Interviewer: The target is the acid stress chaperone HdeA from Mycobacteriaceae: MRRTAAALMAAGAATAMLVGCSPSVTGGDTACKDFTGADEKTQNEAVTKMLKDEKGSDPQQVEISGTRLAVQTWCQTLGTPDSKIKEAPHL

The starting design is an 83-residue minibinder: PSEEELEKTMAVFLPIIKKAARMYPEFEDDFEELEKYAEKREVKKFIKAAKKAQKKAAKLVPDDEDLHGAVYVLYRYMLRLAQ

Predicted complex (target, then binder):
Amino acid sequence: MRRTAAALMAAGAATAMLVGCSPSVTGGDTACKDFTGADEKTQNEAVTKMLKDEKGSDPQQVEISGTRLAVQTWCQTLGTPDSKIKEAPHL
Amino acid sequence: PSEEELEKTMAVFLPIIKKAARMYPEFEDDFEELEKYAEKREVKKFIKAAKKAQKKAAKLVPDDEDLHGAVYVLYRYMLRLAQ
Repeated sequence: MRRTAAALMAAGAATAMLVGCSPSVTGGDTACKDFTGADEKTQNEAVTKMLKDEKGSDPQQVEISGTRLAVQTWCQTLGTPDSKIKEAPHL
Repeated sequence: PSEEELEKTMAVFLPIIKKAARMYPEFEDDFEELEKYAEKREVKKFIKAAKKAQKKAAKLVPDDEDLHGAVYVLYRYMLRLAQ
């Protein structure tokens, strides 16, 4: 009972992976369904993480904002719910 | 750089720019130019139009993250693909 919330659903299935499932942690590995379902702040955090992982430095604000919009639109058009946001057109 | 990848990129960015540009009549011509070259598959001319739009947004509306961000990323990404 008490382990269900902590171990199995949000983080429990990830126990084999050890990494949290939130978009701000998964970055570019975030699924489109999780990205489109998140608020703008969380979307910006996911994009920031993705870009920082790829470039090694903090992205500019215009890059974060433009990439968030591109990922959102791509997920709703060409991507699928299970697609990873790093597959969308981005810098 | 594949033509398929460039077409996918155009398909993602044009709706974003169209929506943002409705707030700014001064970008109407820029969007029409982008749409024209995307429809005609004139990739080099599309990139030049994206460059012009990005420079205009950086000068006139640097703080509009939707419009400025969209044209900035569109131009930079297309330029990288063309290299």

Where do they meet?

Designer: Binder helices 1 and 4 lie against a mostly helical site. On helix 1, K8, V12, F13 and I16 cover a largely nonpolar patch formed by target L69, A70, T73, W74, L78 and P89. Helix 4 runs from target Q61, V62 and S65 to the target loop of P89, H90 and L91. All structures and binding outcomes here come from computation, not measurement. Each round modifies the parent, the best design so far.

Interviewer: What happens with D66Y and V73Y, both on helix 4?

Designer: They are expected to reduce affinity sharply. In the parent, binder D66 touches target L69, and V73 rests against target E63 and G66. The variant has no reliable placement. Two large rings may crowd the interface, but their effects cannot be separated.

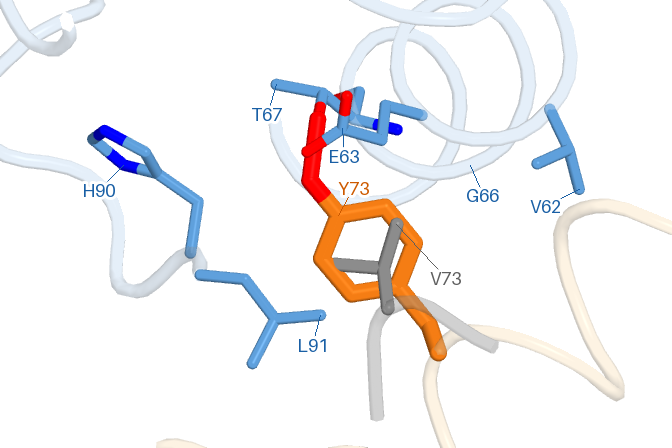
V73Y near target E63, G66 and H90, with the old side chain gray, the new one orange and target residues blue. Dashes in these pictures mark polar contacts in a single prediction; the text goes by what most predictions agree on, which may be fewer bonds.

Interviewer: And D66Y with K8L, on helix 1?

Designer: This pair comes out far behind in the prediction. Leucine looks compatible with target L78, which binder K8 contacts, yet no convincing complex forms. D66Y is common to both rounds, which makes it a suspect without isolating it.

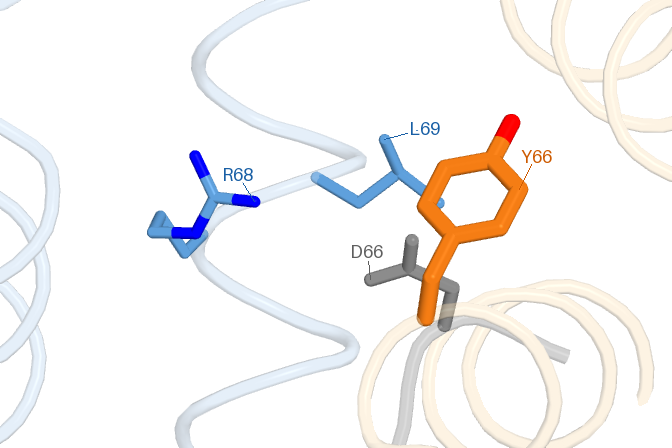
D66Y beside target R68 and L69.

Interviewer: What about D66G and Y72F on helix 4?

Designer: They are predicted to be strongly deleterious, leaving the binding mode uncertain. Binder Y72 lies against target V62 and E63, and phenylalanine removes its hydroxyl. Glycine removes the side chain touching target L69 and may also loosen the helix.

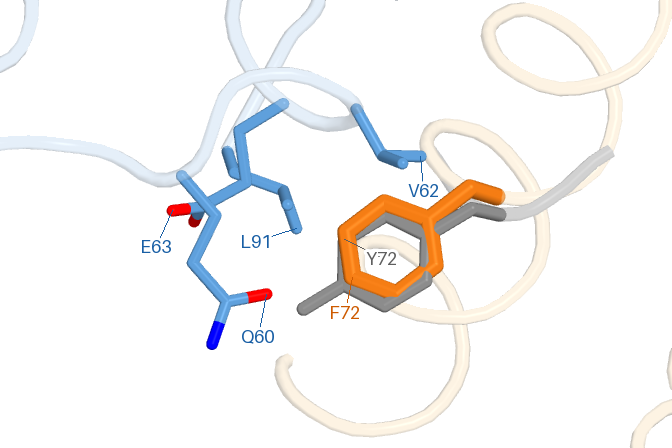
Y72F with target Q60, V62, E63 and L91.

Interviewer: How does R76M fare alone?

Designer: It is expected to hurt badly. Binder R76, on helix 4, leans on target L91. Methionine should suit a leucine neighbor, but the variant cannot be placed with confidence, so that contact doesn't explain the loss.

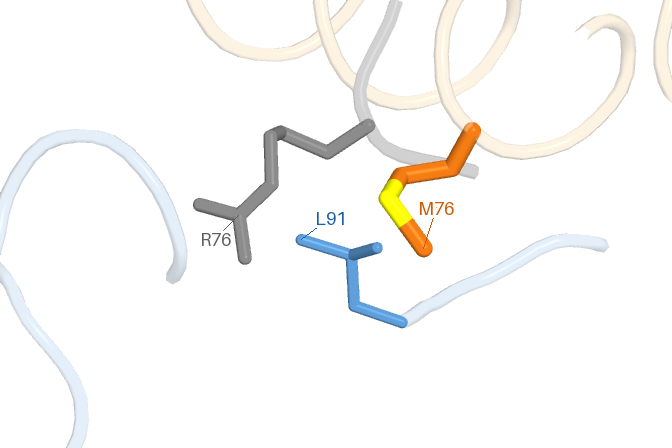
R76M beside target L91, with the variant laid onto the parent's pose.

Interviewer: What do T9F on helix 1 and G69T on helix 4 do?

Designer: Predicted affinity falls steeply, with no dependable pose. Binder T9 has no stable target contact, while G69 just grazes target V62 and G66. A branched threonine may not fit where the helices approach so closely, though the bulky phenylalanine could also be responsible.

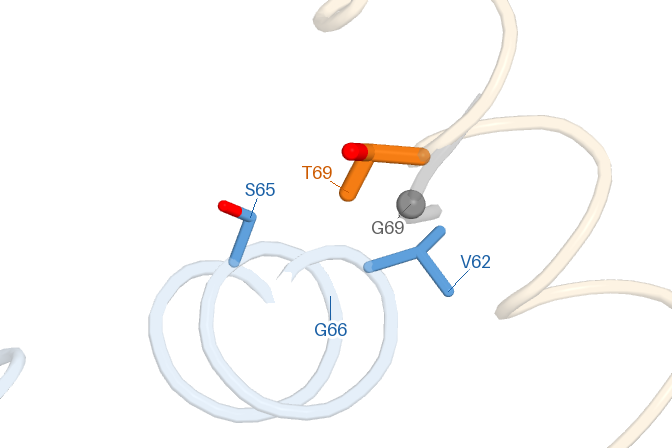
G69T facing target V62, S65 and G66.

Interviewer: And Y77Q, on helix 4?

Designer: It is predicted to be neutral, so the parent stays. Tyrosine contacts target P89, H90 and L91. Glutamine touches only H90 but hydrogen-bonds to its backbone, and binder R80 is no longer near the like-charged target K55. Better polar interactions may offset the lost packing.

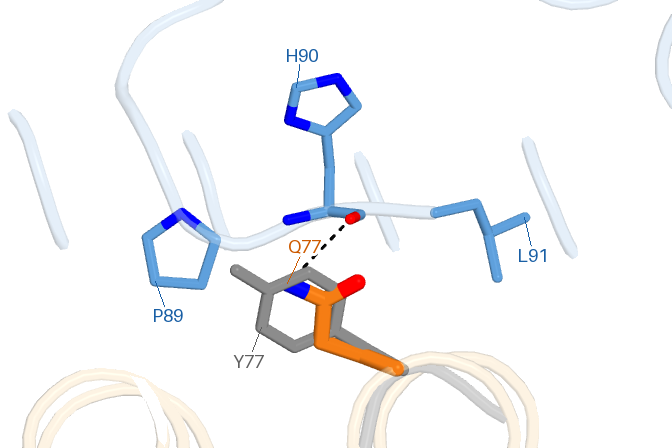
Y77Q at target P89, H90 and L91.

Interviewer: What comes of combining V73K, R76K and Y77L?

Designer: The trio is expected to hurt greatly, and its placement is unresolved. It alters the helix 4 face that meets target E63, G66 and the loop. Lysine at binder position 73 could in principle pair with target E63, but may be too long and polar for valine's space.

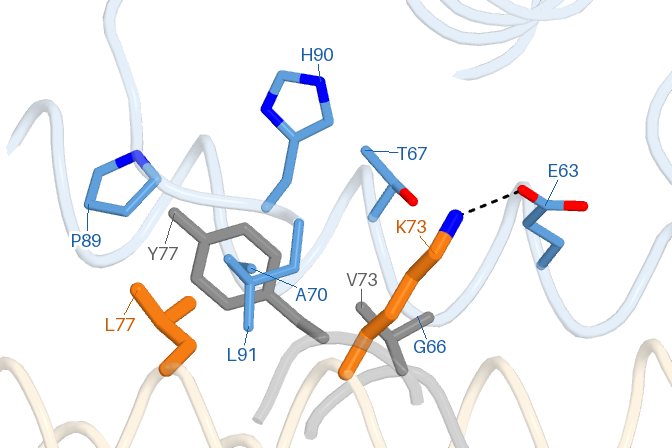
V73K and Y77L among target E63, G66, P89, H90 and L91.

Interviewer: Suppose Y77Q comes with I16L, on helix 1?

Designer: That comes out behind in the prediction. Binder Q77 bonds to target H90 as before, while L16 keeps isoleucine's contacts with target L69 and T73 and adds A70. Since Y77Q alone is neutral, leucine is the likely cause. Touching more residues need not mean fitting better.

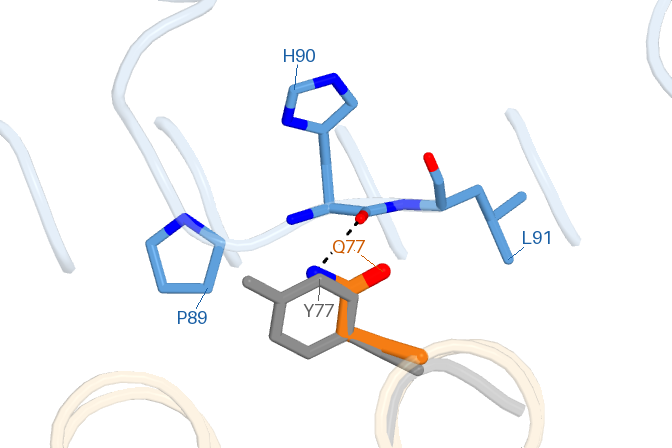
Y77Q alongside target P89, H90 and L91.

Interviewer: What about K19R on helix 1 with E65L on helix 4?

Designer: They are expected to enhance affinity, and both enter the parent. Binder E65 touches target Q61 and hydrogen-bonds to S65. Leucine keeps Q61, adds target V62 and bonds to S65 through its own backbone, so covering the nonpolar valine plausibly helps. Binder R19 makes no steady contact here, but cannot be ruled out. Elsewhere, binder R80 gains a bond to the target H90 backbone and is no longer near target K55, while Y77 loses target L91.

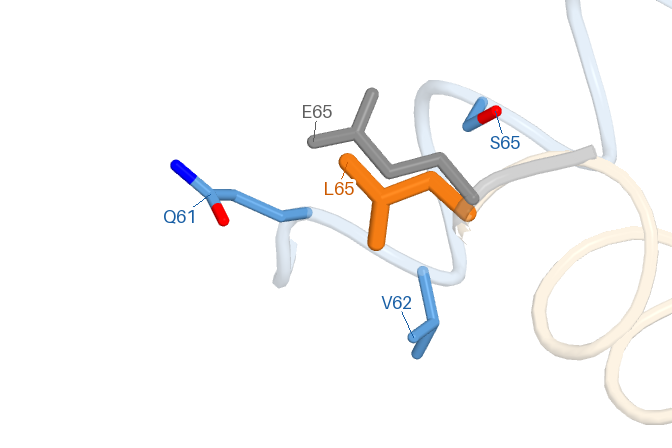
E65L with target Q61, V62 and S65.

Interviewer: How does that parent respond to K8E, D66K and R80K?

Designer: The set is predicted to be highly deleterious, with no trustworthy pose. Two substitutions reverse charges at the interface. The third replaces the helix 4 arginine that bonds to the backbone of target H90 and L91, an arrangement lysine may struggle to reproduce.

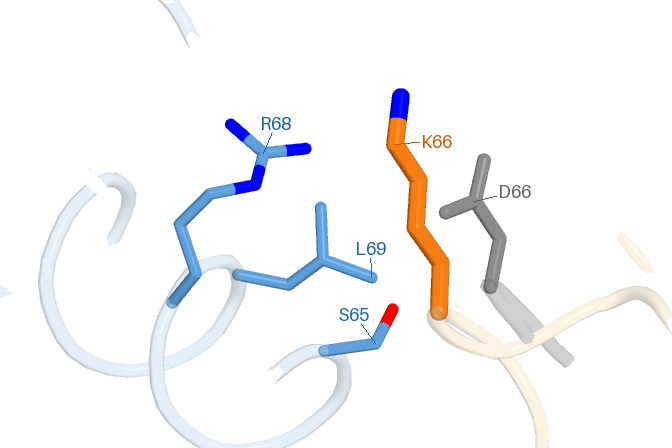
D66K near target S65, R68 and L69, with the variant overlaid on the parent's pose.

Interviewer: And V12F, L65R and Y77L?

Designer: They come out far behind in the prediction, without a settled complex. Binder V12 nestles against target A70, T73 and W74, where phenylalanine may be too large. L65R also puts a charge by target V62, and Y77L removes a ring from beside the loop. Any could contribute.

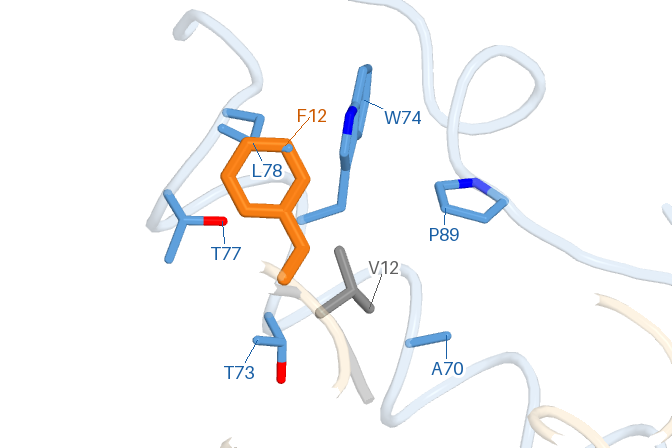
V12F near target A70, T73 and W74, with the variant placed in the parent's pose.

Interviewer: What if R76M is paired with A58K, on helix 3?

Designer: That is expected to reduce affinity greatly. Binder position 58 has no lasting target contact either way, and M76 still touches target L91. However, the binder shifts, and its V73 loses target E63, which may account for some of the loss.

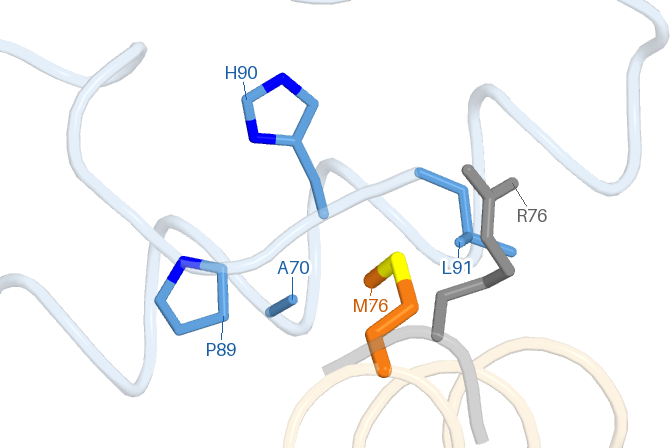
R76M near target P89, H90 and L91, with the parent laid onto the variant's pose.

Interviewer: What does I16V do alone?

Designer: It is predicted to be beneficial and is carried forward. Valine touches the same target residues, L69 and T73, while binder V12 loses T73, so the contacts offer no clear explanation. Given the leucine result, I infer that this spot prefers a compact side chain branched near the backbone.

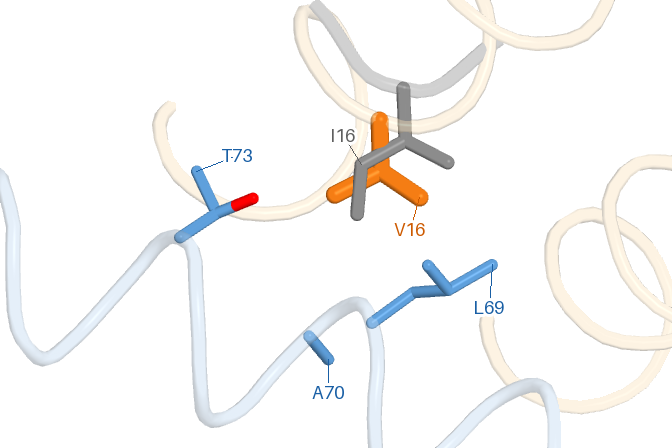
I16V against target L69, A70 and T73.

Interviewer: How about R76M with L79E, also on helix 4?

Designer: They are expected to hurt severely. The binder adopts a different pose, with M76 leaving target L91 for T73, W74 and P89. Binder position 79, previously without a steady contact, now meets target P89. Methionine may be favoring a competing nonpolar patch.

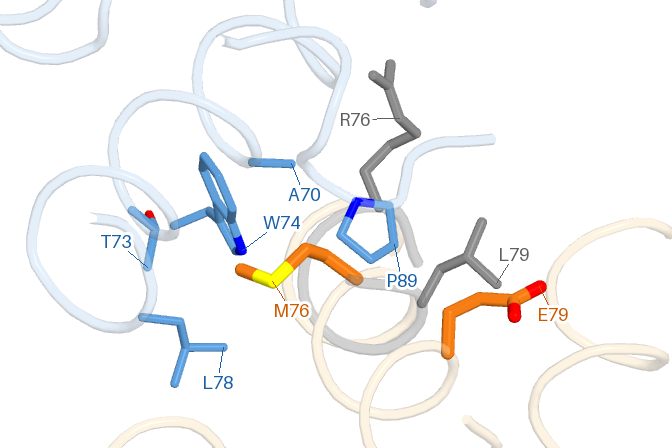
R76M and L79E near target T73, W74 and P89, with the parent overlaid on the variant's pose.

Interviewer: And R76M with E39R, on helix 2?

Designer: This pair also falls far behind in the prediction. Binder E39 has no stable contact with the target, and the variant gives no credible pose to inspect. The result resembles R76M alone, so it says little about the charge reversal.

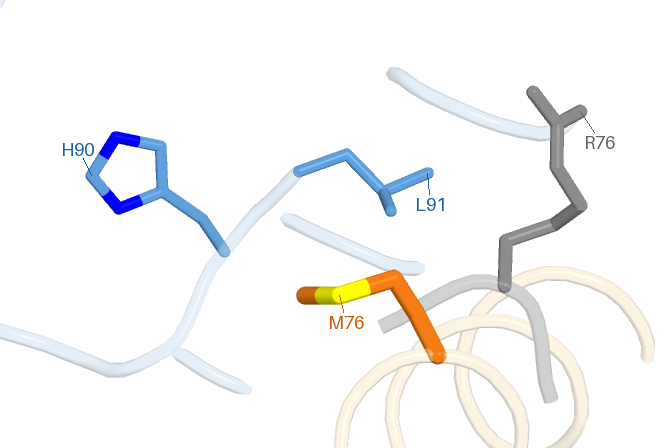
R76M by target H90 and L91, with the variant superposed on the parent's pose.

Interviewer: What happens with R76M, Y77Q and L79E together?

Designer: They are expected to enhance affinity greatly, and all three join the parent. Binder M76 stays on target L91, Q77 trades tyrosine's broad loop packing for contact with H90 and a bond to its backbone, and E79 makes no steady contact. On helix 1, K8 leaves target L78 for W74 and P89 and bonds to the E87 backbone, while V12 and F13 lose target A70.

Only Y77Q separates this from the R76M and L79E round, so a substitution that is neutral alone is decisive in this setting. Its directional hydrogen bond may hold the helix in register. Whether L79E is needed remains unknown.

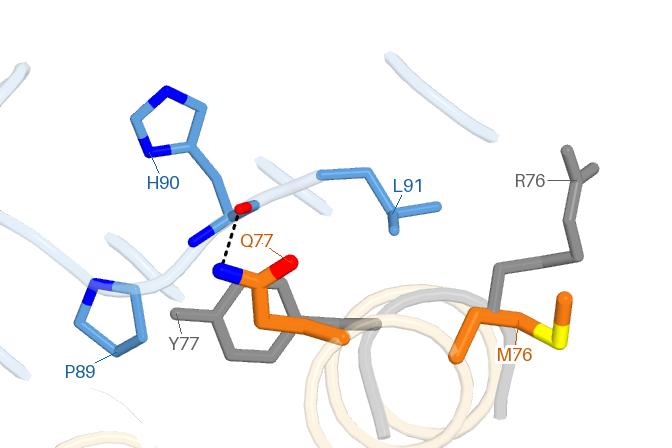
Y77Q and R76M at target P89, H90 and L91.

Interviewer: What follows from L65V and D66Q?

Designer: They are predicted to be very deleterious, with no reliable docking. In this parent, binder D66 forms a salt bridge with target R68 and touches L69, although it is also near the like-charged E40. Glutamine gives up the charge, and valine may not reach target V62 as binder L65 does.

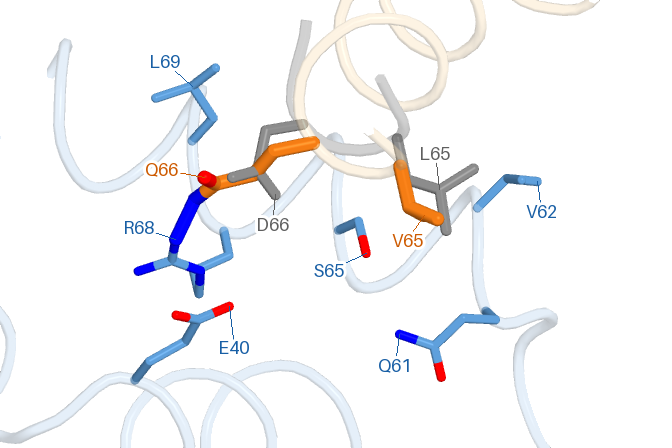
D66Q and L65V among target E40, V62, R68 and L69.

Interviewer: And K8F, D66H and L74M?

Designer: They are expected to reduce affinity sharply, and the pose is undetermined. Phenylalanine cannot make lysine's bond to the target E87 backbone, and histidine is a poor partner for target R68. Methionine may also disturb the fit of binder L74, on helix 4, against target A70 and P89.

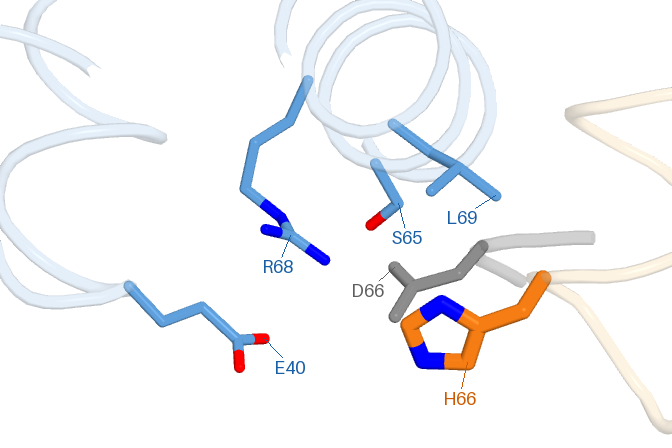
D66H near target E40, R68 and L69, with the variant set onto the parent's pose.

Interviewer: What about D66E and A70G, on helix 4?

Designer: The pair is predicted to be neutral and is not kept. Binder E66 retains the salt bridge to target R68 and the L69 contact, without sitting close to E40. Glycine only brushes target G66 and L69, where alanine packs, while binder V16 picks up L69. Gains and losses may cancel.

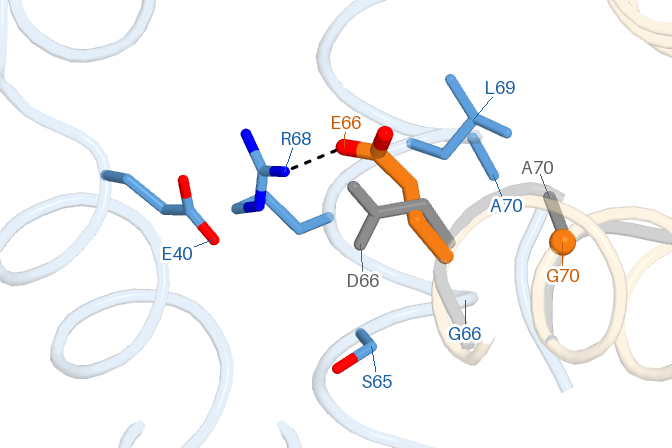
D66E and A70G with target E40, G66, R68 and L69.

Interviewer: Which design is best overall?

Designer: The one carrying I16V, K19R, E65L, R76M, Y77Q and L79E, which has a confidently modelled interface and comes out far ahead of the start in the prediction: PSEEELEKTMAVFLPVIKRAARMYPEFEDDFEELEKYAEKREVKKFIKAAKKAQKKAAKLVPDDLDLHGAVYVLYMQMERLAQ

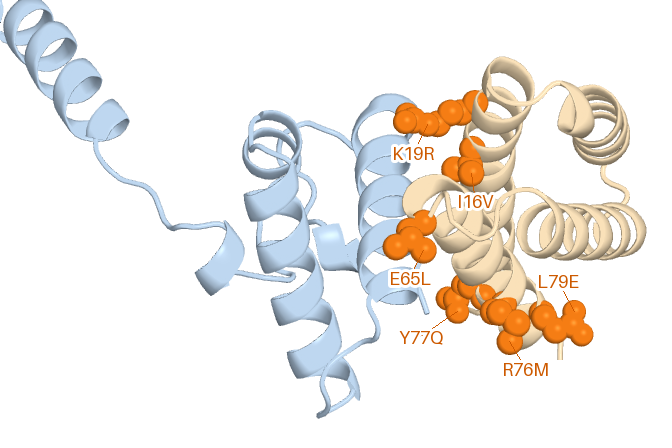
The final complex, with the target pale blue, the binder pale orange and side chains that differ from the start as orange spheres.

Interviewer: So what does this target want from a binder?

Designer: The predictions favor compact nonpolar packing with a few polar anchors. On helix 1, valines at 12 and 16 together cover target T73, W74 and P89, R19 rests on target L69, and K8 reaches the E87 backbone. On helix 4, they favor leucine at 65 against target V62, an acid at 66 facing target R68, and modest nonpolar side chains at 70, 73 and 74. At the target loop, they favor glutamine at 77 bonding to the H90 backbone with methionine at 76 on L91, a pairing seen only alongside E79.

They disfavor M76 without Q77, and probably leucine at 16. Added bulk at binder positions 12, 69 or 73 and loss of the acid at 66 also look best avoided, though that evidence comes entirely from combined substitutions.